Student: The target is malonyl CoA-acyl carrier protein transacylase from Halanaerobiales.

Its sequence is: MKRKTAFLFSGQGSQYVGMGLELINNYPPGLQIMEQAEEYLALPLKKMCFEGPAEKLNITKNTQPAIFTISYIIYNFLMENALKPSAVAGHSLGEYSALASAKSFSFEDGLRLVRQRGILMDEAMPVGSGTMAAVIGLNSNLITEICTNIEGVCEVANYNSPQQTVISGEEKAINEAVESLKKLGAKKVVKLDVSGPFHSSLMKPARDEFAKIVNDIEFKEPVYPVIANVTADYIKDAKEIKGLLLEQITGSVYWVDSIKRLIDDGYNTFIEVGPGRVLKGLMRSIDRSVDAFNVESFKDYEKLIKKL

The starting minibinder is: MEEIFDMLAEILEEGPTKDDVEEVEDIYDKVEELDEEGLEDEYLDFAGDLLYILSTQLGRNRTRR

Predicted complex (target, then binder):
């Protein structure tokens, strides 16, 4: 069977102390990319990624540029070793990695974007408390209906798999939703350890400030098809990119539908590019008929080329 | 598979610790082995979904893989 390959770029949550180190030890240009990012951001990325401490790496404003940089290094390694995608997508933060891989903006512009995105999303927790919860084992249509009937903000943040929907909103509204969803037979409902109600209307102040940064970026036509999170559809031209990235801050990540769109178009091979294997893990619930892999190390690459 | 799901669910309820990191990674490796062997089980799917949540929270507690 001829392979039609999509790269899936990892999002927030995939980071860990030690990520990227094995690959960089086997790929000297990766160290130079890391040092370029450190100099541009004036941020100790090497220390945070390789030595920690984990609590610093896990602060959203540090997490986002760290994952973006590591994913970009892995992507460049794969391209230099003739492993090329025919389409790209990224989960939340990972959409910026997907766009950078598609040359819609430079690496340094991407660094600026994800650093400011992380800062603004972290700071969007002004007066009220917001939170998120993962719901496993209920249909997303039922979850949406429950959220609509709750007073206050309760909105779907992520459609991650047919069995996993993430909700986001005001703490009181989310607590009420959690109770209702447990009573309706969810297999598990878990409040997430996050700094804010990401991908909800509560992020509007962050979106409005982020627009000022996005206005300074010249977006170019992607050199690969790119699926946008908020539409679950290909980006049609460079003019759309600004609006899609701003809508993503307050809107849902339609991950299931994004992956299904690629599958419907004949993509049969999915490679997670970035730290960890979270997106690979979701693929089993979405469609078992396709091949899913992850690459974050030289060892992963060696295993992968034997299977392709 | 139901046993793997229950183990992961207990870790989530108690809050993952550094010791749980190794256990969750071992479970994830086992899930991937079973998947590569072609086993199709709805609890395997649910275990995969739970590993997504745990990976998100384990980032806070992970050291090195």
């Amino acid at each position: 069977m001829k392979r039609k390959t999509a790269f899936l770029f990892s999002g927030q949550g995939s980071q860990y102390v030690g990520m990227g180190l094995e690959l960089i030890n086997n790929y000297p240009p990766g160290l130079q990319i890391m040092e370029q990012a450190e100099e541009y951001l004036a941020l100790p990325l090497k220390k945070m990624c390789f030595e920690g401490p984990a609590e610093k790496l896990n602060i959203t404003k540090n997490t986002q540029p760290a994952i973006f940089t590591i994913s970009y290094i892995i992507y460049n390694f794969l391209m230099e070793n003739a492993l090329k995608p025919s389409a790209v997508a990224g989960h939340s933060l990972g959409e910026y990695s997907a766009l950078a891989s598609a040359k819609s903006f430079s690496f340094e512009d991407g660094l600026r974007l994800v650093r400011q995105r992380g800062i603004l999303m972290d700071e969007a927790m002004p007066v009220g408390s917001g939170t998120m919860a993962a719901v496993i084992g209920l249909n997303s249509n039922l979850i949406t209906e429950i959220c609509t009937n709750i007073e206050g903000v309760c909105e779907v943040a992520n459609y991650n798999s047919p069995q996993q929907t993430v909700i986001s909103g005001e703490e009181k509204a989310i607590n009420e939703a959690v109770e209702s969803l447990k009573k309706l037979g969810a297999k598990k409902v878990v409040k997430l350890d996050v700094s804010g109600p990401f991908h909800s209307s509560l992020m509007k102040p962050a979106r409005d400030e982020f627009a000022k940064i996005v206005n300074d970026i010249e977006f170019k036509e992607p050199v690969y098809p790119v699926i946008a999170n908020v539409t679950a559809d290909y980006i049609k031209d460079a003019k759309e990119i600004k609006g899609l990235l701003l809508e993503q801050i307050t809107g849902s990540v339609y991950w299931v539908d994004s992956i299904k769109r690629l599958i419907d178009d004949g993509y049969n091979t999915f490679i997670e590019v970035g730290p960890g294997r979270v997106l690979k893990g979701l693929m089993r619930s979405i469609d078992r008929s396709v091949d899913a892999f992850n690459v974050e190390s030289f060892k992963d690459y060696e295993k992968l080329i034997k299977k392709l | 598979m139901e046993e793997i799901f229950d183990m992961l669910a207990e870790i989530l309820e108690e809050g993952p610790t550094k010791d749980d990191v190794e256990e969750v990674e071992d479970i994830y490796d086992k899930v991937e082995e079973l998947d590569e062997e072609g086993l199709e089980d709805e609890y395997l799917d649910f275990a995969g979904d739970l590993l997504y949540i745990l990976s998100t929270q384990l980032g806070r507690n992970r050291t090195r893989r």

Tutor: Every structure and binding effect discussed here is a computed prediction, and none is measured.

Student: The first trial makes the mutations D49Y and I53S in the starting binder. How does predicted affinity change?

Tutor: Predicted affinity falls. In the binder's third helix, Asp49 hydrogen-bonds to the target's Ser161, Gln164 and Ser285, while Ile53 rests against the target's Ala134 and Ile136. The variant cannot be placed reliably, so its contacts are unknown. Tyrosine may be too bulky for that polar site, and serine too small and polar for the hydrophobic patch, but their effects can't be separated. The starting design remains the reference, meaning the best so far, on which each trial builds.

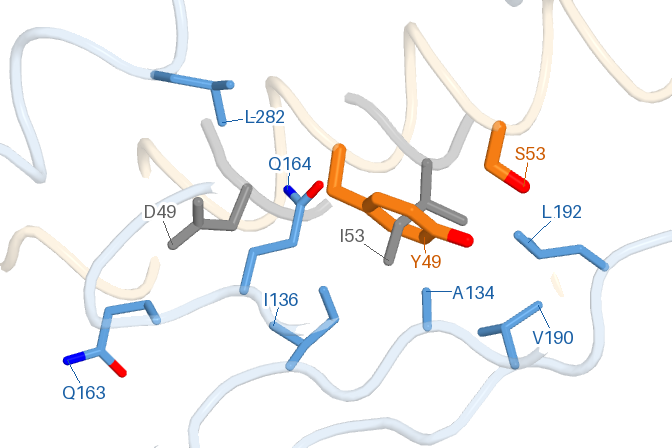
Binder mutations D49Y and I53S near target Ala134, Ile136, Gln163 and Gln164, with old side chains gray, new ones orange and target residues blue. Here and below, any dashes link polar atoms that lie close in one sampled model; some don't hold up in repeat predictions, and the text doesn't count them.

Student: Would S55N count as an affinity-maturing mutation?

Tutor: No, it is predicted to erode affinity. Ser55, also in the binder's third helix, only grazes the target's Gly13 and Val278, and with asparagine no trustworthy bound arrangement emerges. A larger polar group may be unwelcome beside a nonpolar valine, though such light contacts offer little evidence. Serine stays.

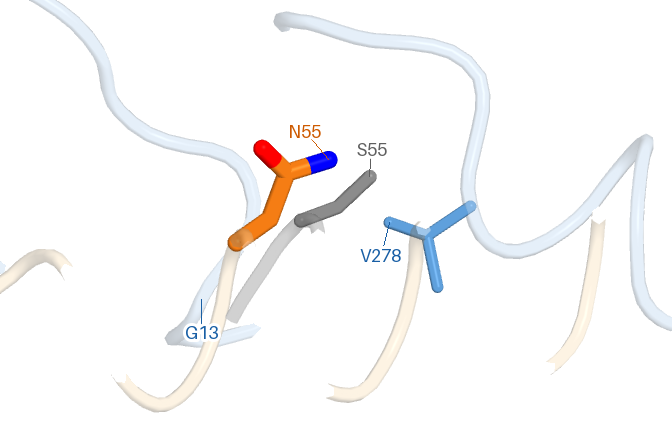
Binder mutation S55N, with target Gly13 and Val278.

Student: Is there any binding penalty from R65Q?

Tutor: None is predicted, and no bonus either. This is the binder's last residue, and neither arginine nor glutamine keeps a lasting contact with the target. Elsewhere, binder Glu32 stops packing against target Arg277, apparently at little cost. The reference is unchanged.

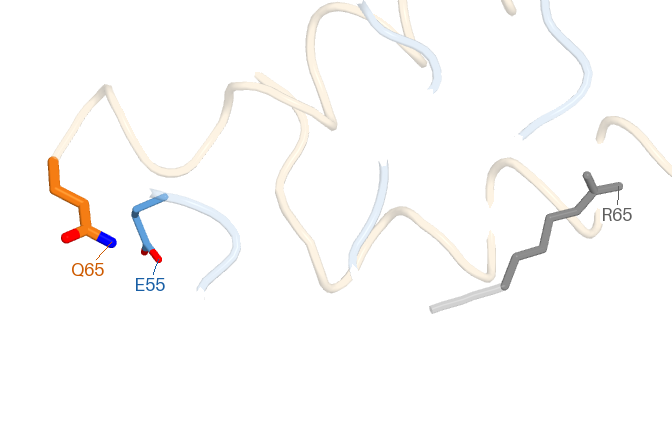
Binder mutation R65Q, with target Glu55 and the old binder superimposed on the new pose.

Student: After N61Q, how well does this binder bind?

Tutor: About as well as before, by prediction. Asn61, in the binder's tail, brushes target Asn58, whereas the longer glutamine finds no regular partner. The backbone hydrogen bond between binder Arg60 and target Asn58 also disappears, which suggests that it contributes little here. The mutation is not kept.

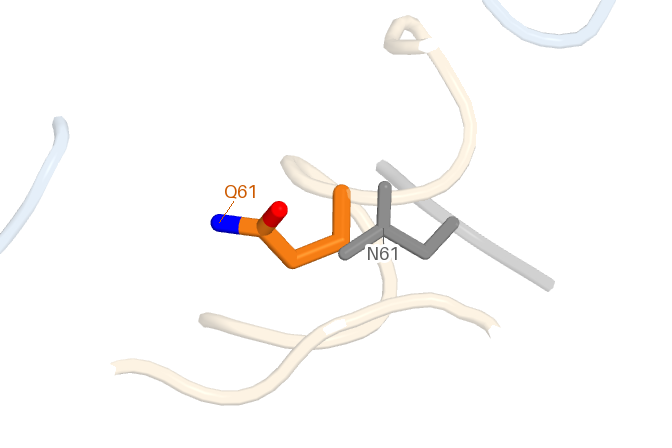
Binder mutation N61Q, with no target residue near enough to draw.

Student: Describe the change in predicted affinity from R65L.

Tutor: Predicted affinity holds steady. Leucine at the binder's end engages the target no more than arginine does. Charged, polar and hydrophobic side chains thus fare alike here, as one would expect of a position outside the interface. The reference keeps Arg65.

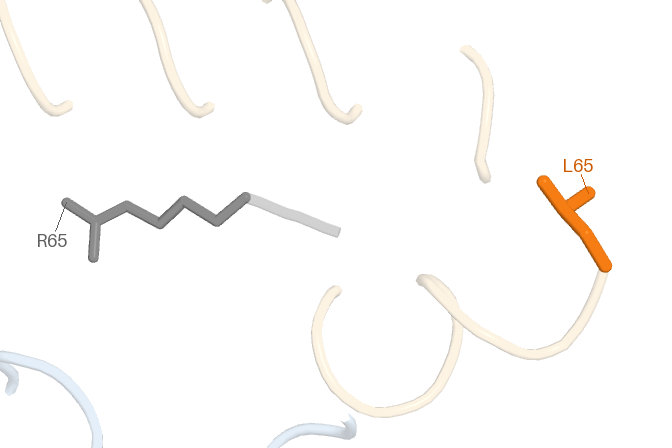
Binder mutation R65L, with the old binder overlaid on the new pose and no target residue within drawing range.

Student: Would D29Y together with D35Y mature affinity?

Tutor: No, the pair erodes predicted affinity and is dropped. Both aspartates lie in the binder's second helix, where Asp29 forms a salt bridge with target Arg277, and Asp35 lies against target Arg284 and pairs with its charge. The variant's position on the target is uncertain. Neutral tyrosines cannot make salt bridges, so lost charge pairing is a likely cause, although either mutation could account for most of it.

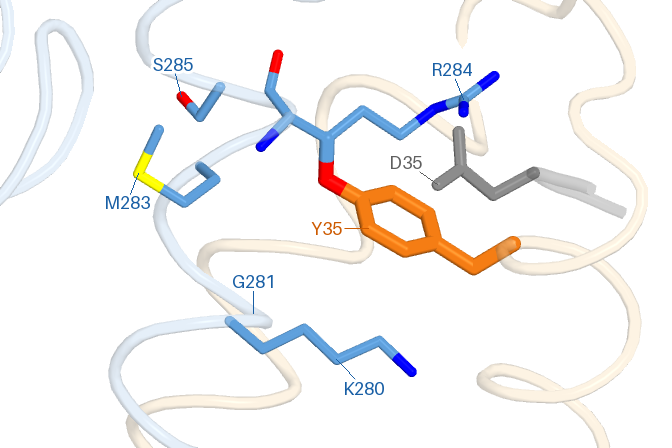
Binder mutation D35Y, with target Lys280, Gly281, Arg284 and Ser285.

Student: Does D41E carry a binding penalty?

Tutor: Yes, a penalty is predicted. Asp41, in the loop before the binder's third helix, makes only glancing contact with target Arg288, and the glutamate variant has no dependable docked structure. The charge is the same and the side chain just one carbon longer, so the contacts don't explain the result. Aspartate stays.

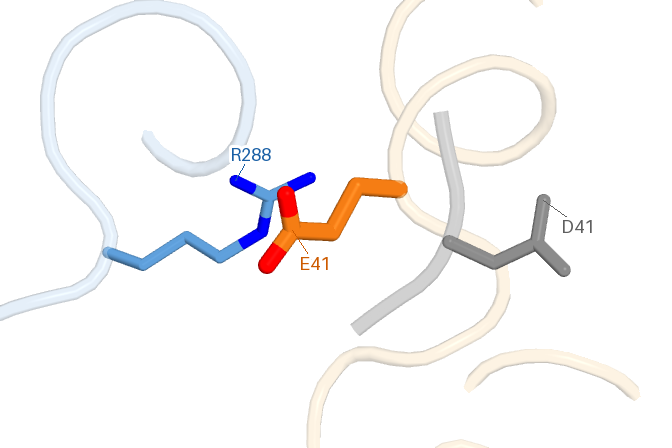
Binder mutation D41E near target Arg288, with the variant superimposed on the earlier design's pose.

Student: With D45A and F46L, how well does it bind?

Tutor: It is expected to bind about as well as the reference. Early in the binder's third helix, Asp45 has a salt bridge to target Arg288 and a backbone hydrogen bond to target Ser285, while alanine merely skims that serine. Binder Phe46 lies against the target's Gly137, Gln163 and Lys187, and leucine retains only Gln163. Also gone are binder Glu40's packing against target Arg288 and binder Arg60's backbone hydrogen bond to target Asn58. These contacts may be dispensable, or the mutations may offset each other. The pair is not adopted.

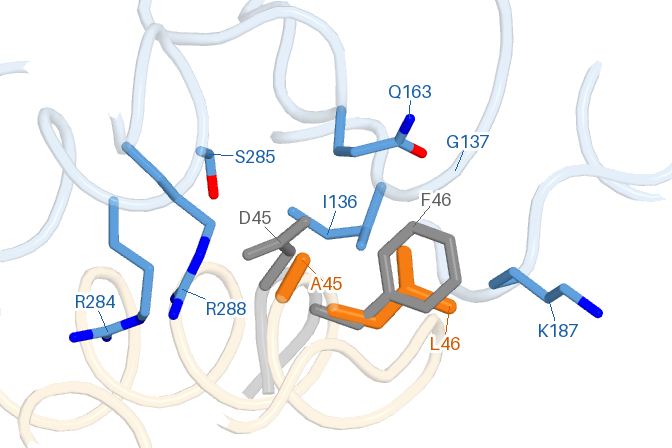
Binder mutations D45A and F46L, with target Gly137, Gln163, Lys187, Ser285 and Arg288.

Student: What happens to predicted affinity with R60A?

Tutor: Predicted affinity rises sharply, and this variant becomes the reference. Arg60, in the binder's tail, contacts target Asn58 and forms a salt bridge with target Asp193, whereas alanine only just reaches Asn58. However, binder Gln57 now settles against target Leu192 and hydrogen-bonds to the backbone of Asp193, while binder Arg62 loses its packing against target Tyr16. Plausibly the long arginine keeps the end of the third helix from seating well. An exposed salt bridge can be worth less than the fit it prevents.

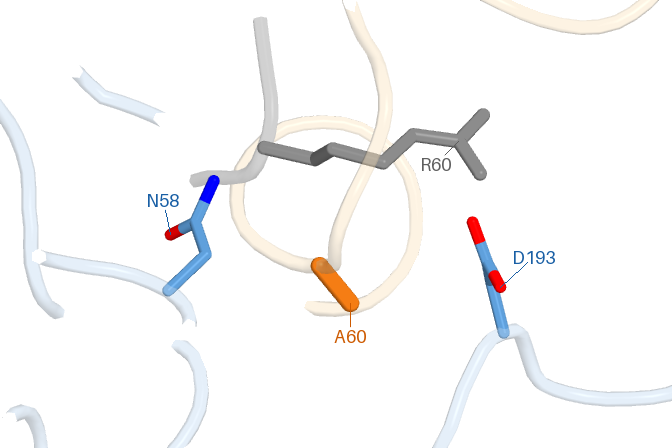
Binder mutation R60A, with target Asn58 and Asp193.

Student: Is F46L combined with S55I an affinity-maturing change?

Tutor: Yes, it matures predicted affinity, and both mutations are carried forward. Binder Leu46 touches target Gln163 and Lys187, just as phenylalanine does in the reference. Binder Ile55 packs against target Val278, which serine hardly reaches. That hydrophobic match is an appealing explanation, and it fits asparagine's poor showing there, but no trial isolates S55I.

Other contacts shift too. Binder Tyr43 gains a hydrogen bond to target Lys187, and binder Arg62 returns to target Tyr16. The binder's Leu39 and Leu44 let go of target Arg284, and its Ile53 comes away from target Ile136.

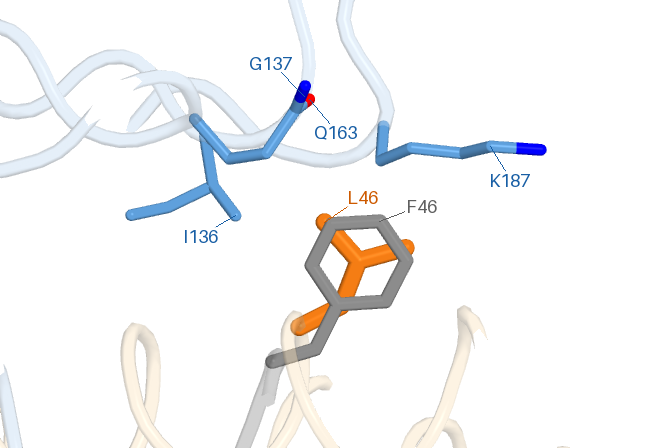
Binder mutation F46L, with target Ile136, Gly137, Gln163 and Lys187.

Student: Any binding penalty from A9E?

Tutor: Yes, there is a computed penalty. Ala9, in the binder's first helix, sits against target Lys188. Glutamate sits there too, but forms no salt bridge despite its opposite charge. Meanwhile the binder's Phe5 and Tyr43 lose their contacts with target Lys187, although its Ile53 regains target Ile136. The larger side chain may nudge this edge of the binder out of place, so alanine stays.

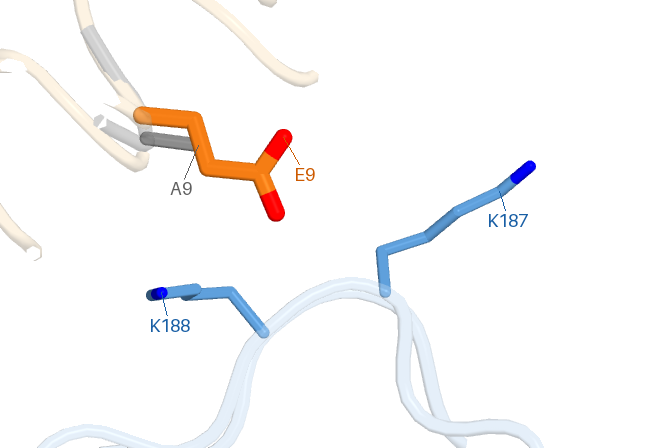
Binder mutation A9E, with target Lys187 and Lys188.

Student: How well does the binder bind after D45P?

Tutor: Better than before, the prediction says, so proline joins the reference. Binder Pro45 gives up aspartate's salt bridge to target Arg288, keeps the backbone hydrogen bond to target Ser285 and adds packing against that serine. The binder's Asp35 and Leu39 gain backbone hydrogen bonds to target Arg288, while its Glu40 stops packing there. Proline disrupts the middle of a helix but often suits the first turn, where it may steady the backbone. As the trial with alanine hints, this position seems not to need a charge.

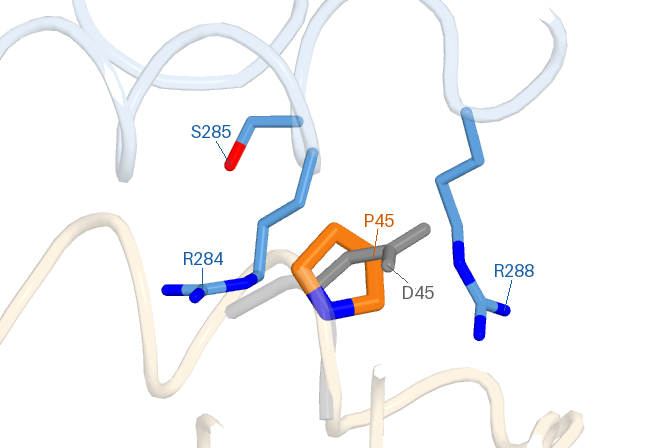
Binder mutation D45P, with target Arg284, Ser285 and Arg288.

Student: Describe how predicted affinity responds to G48Y with Y52V.

Tutor: Predicted affinity rises, and the pair enters the reference. Binder Gly48 has no persistent target contact, but tyrosine there lies against the target's Gly281 and Arg284. One helical turn along, binder Tyr52 touches the target's Asn160, Gln164, Val278 and Leu282, while valine confines itself to Val278, Gly281 and Leu282 on the target's helix. A glycine leaves room on a helix surface for a flat ring, and valine suits the nonpolar neighbours, so moving the bulk may improve the fit. Neither mutation can be credited alone.

In addition, binder Leu44 meets target Arg288 and binder Leu50 meets target Ile136. Binder Asp35 loses its packing against target Arg284 and its backbone bond to Arg288, and binder Asp49 loses a side-chain hydrogen bond to target Gln164.

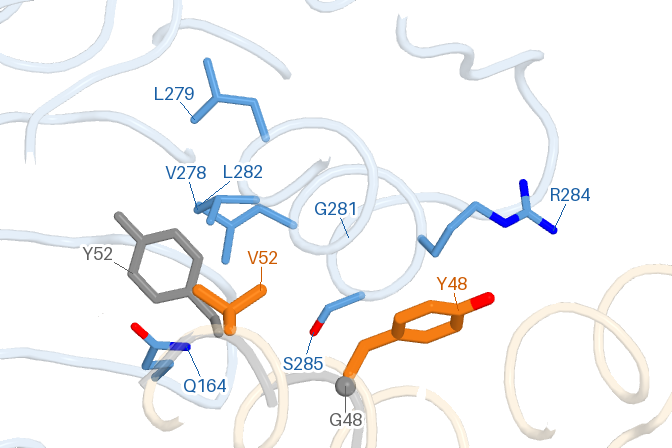
Binder mutations G48Y and Y52V, with target Gln164, Val278, Gly281, Leu282 and Arg284.

Student: Would L39D be considered affinity-maturing?

Tutor: No, modelled affinity stays flat. This binder loop residue hydrogen-bonds to target Arg288 through its backbone, with either side chain, which may explain the tolerance. Binder Asp49 recovers its bond to target Gln164, while binder Glu40 loses a salt bridge to target Arg288. Leucine is retained.

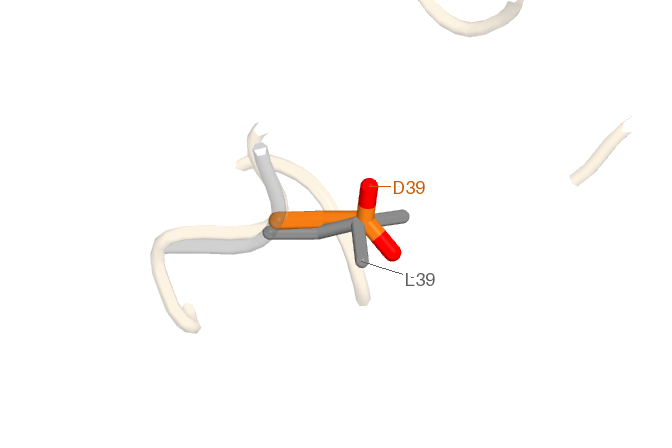
Binder mutation L39D, with no target residue close enough to show.

Student: Does R64K bring any binding penalty?

Tutor: Neither a penalty nor a bonus is predicted. Arg64, in the binder's tail, leans on target Tyr16 and shares a backbone-to-backbone hydrogen bond with target Val17. Lysine keeps the charge but only brushes the target's Tyr16, Val17 and Gly18. Contacts this near the chain's end seem to add little, and the reference stands.

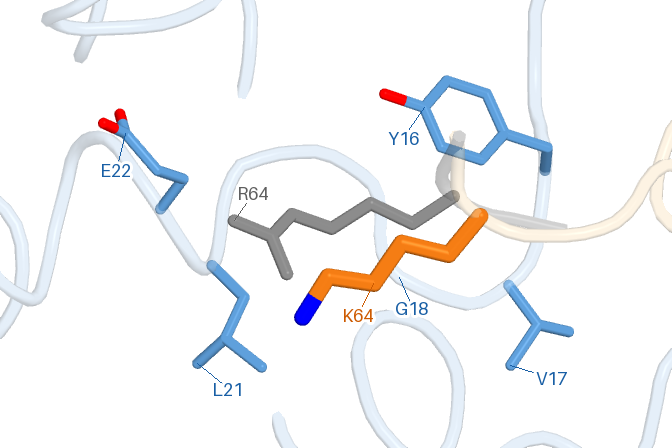
Binder mutation R64K, with target Tyr16, Val17 and Gly18.

Student: And after N61M, how well does it bind?

Tutor: Predicted binding is about the same as before. Asparagine and methionine at this binder position both make only faint contact with the target's Ala54 and Asn58, so a hydrophobic side chain presumably finds little surface to bury. The mutation is left out.

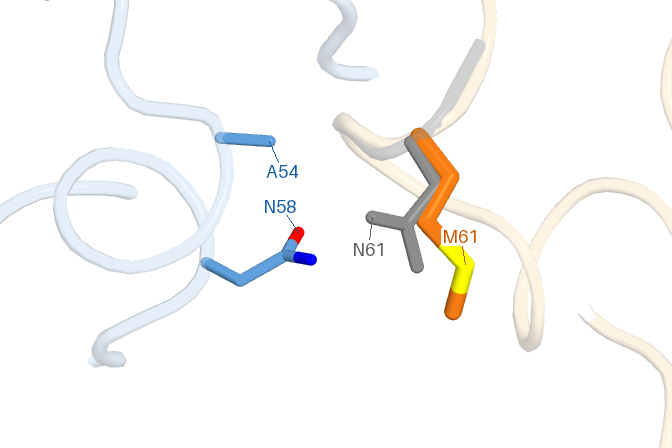
Binder mutation N61M, with target Ala54 and Asn58.

Student: Which design is best overall?

Tutor: The one carrying D45P, F46L, G48Y, Y52V, S55I and R60A. It is predicted to bind far better than the starting design, and its interface is modelled with confidence.

Its sequence is: MEEIFDMLAEILEEGPTKDDVEEVEDIYDKVEELDEEGLEDEYLPLAYDLLVILITQLGANRTRR

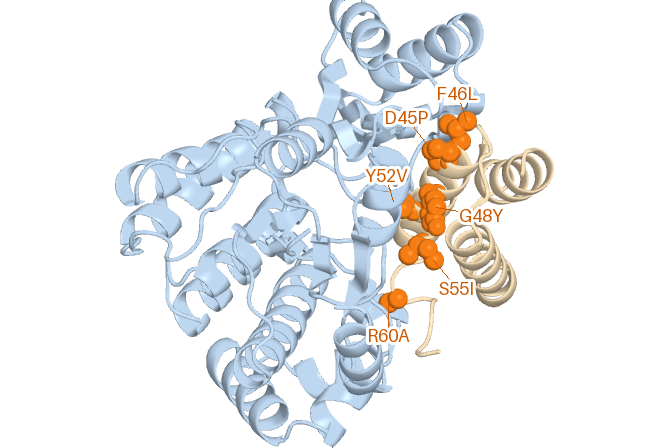
The whole final complex, with the target pale blue, the binder pale orange and side chains that differ from the start as orange spheres.

Student: What does this target want from a binder?

Tutor: The predictions favor an interface centred on the binder's third helix. There, a small acidic Asp49 bonds to target Ser161 and Ser285, while hydrophobic Leu50 and Ile53 cover the patch around target Ile136. Facing the target helix that includes Val278 through Ser285, they favor proline at binder position 45, an aromatic ring at 48 paired with valine at 52, and isoleucine at 55, which is tested only alongside leucine at 46. The largest predicted gain comes from a small alanine at binder position 60, with Gln57 reaching target Leu192 and Asp193.

On the flanks, they favor acidic residues in the binder's second helix opposite target Arg277, Lys280 and Arg284, and a small residue at binder position 9 against target Lys188. Binder positions 39, 61, 64 and 65 tolerate the substitutions tried. The predictions argue against arginine at 60, glutamate at 9 or 41, asparagine at 55, and the pairs D29Y with D35Y and D49Y with I53S.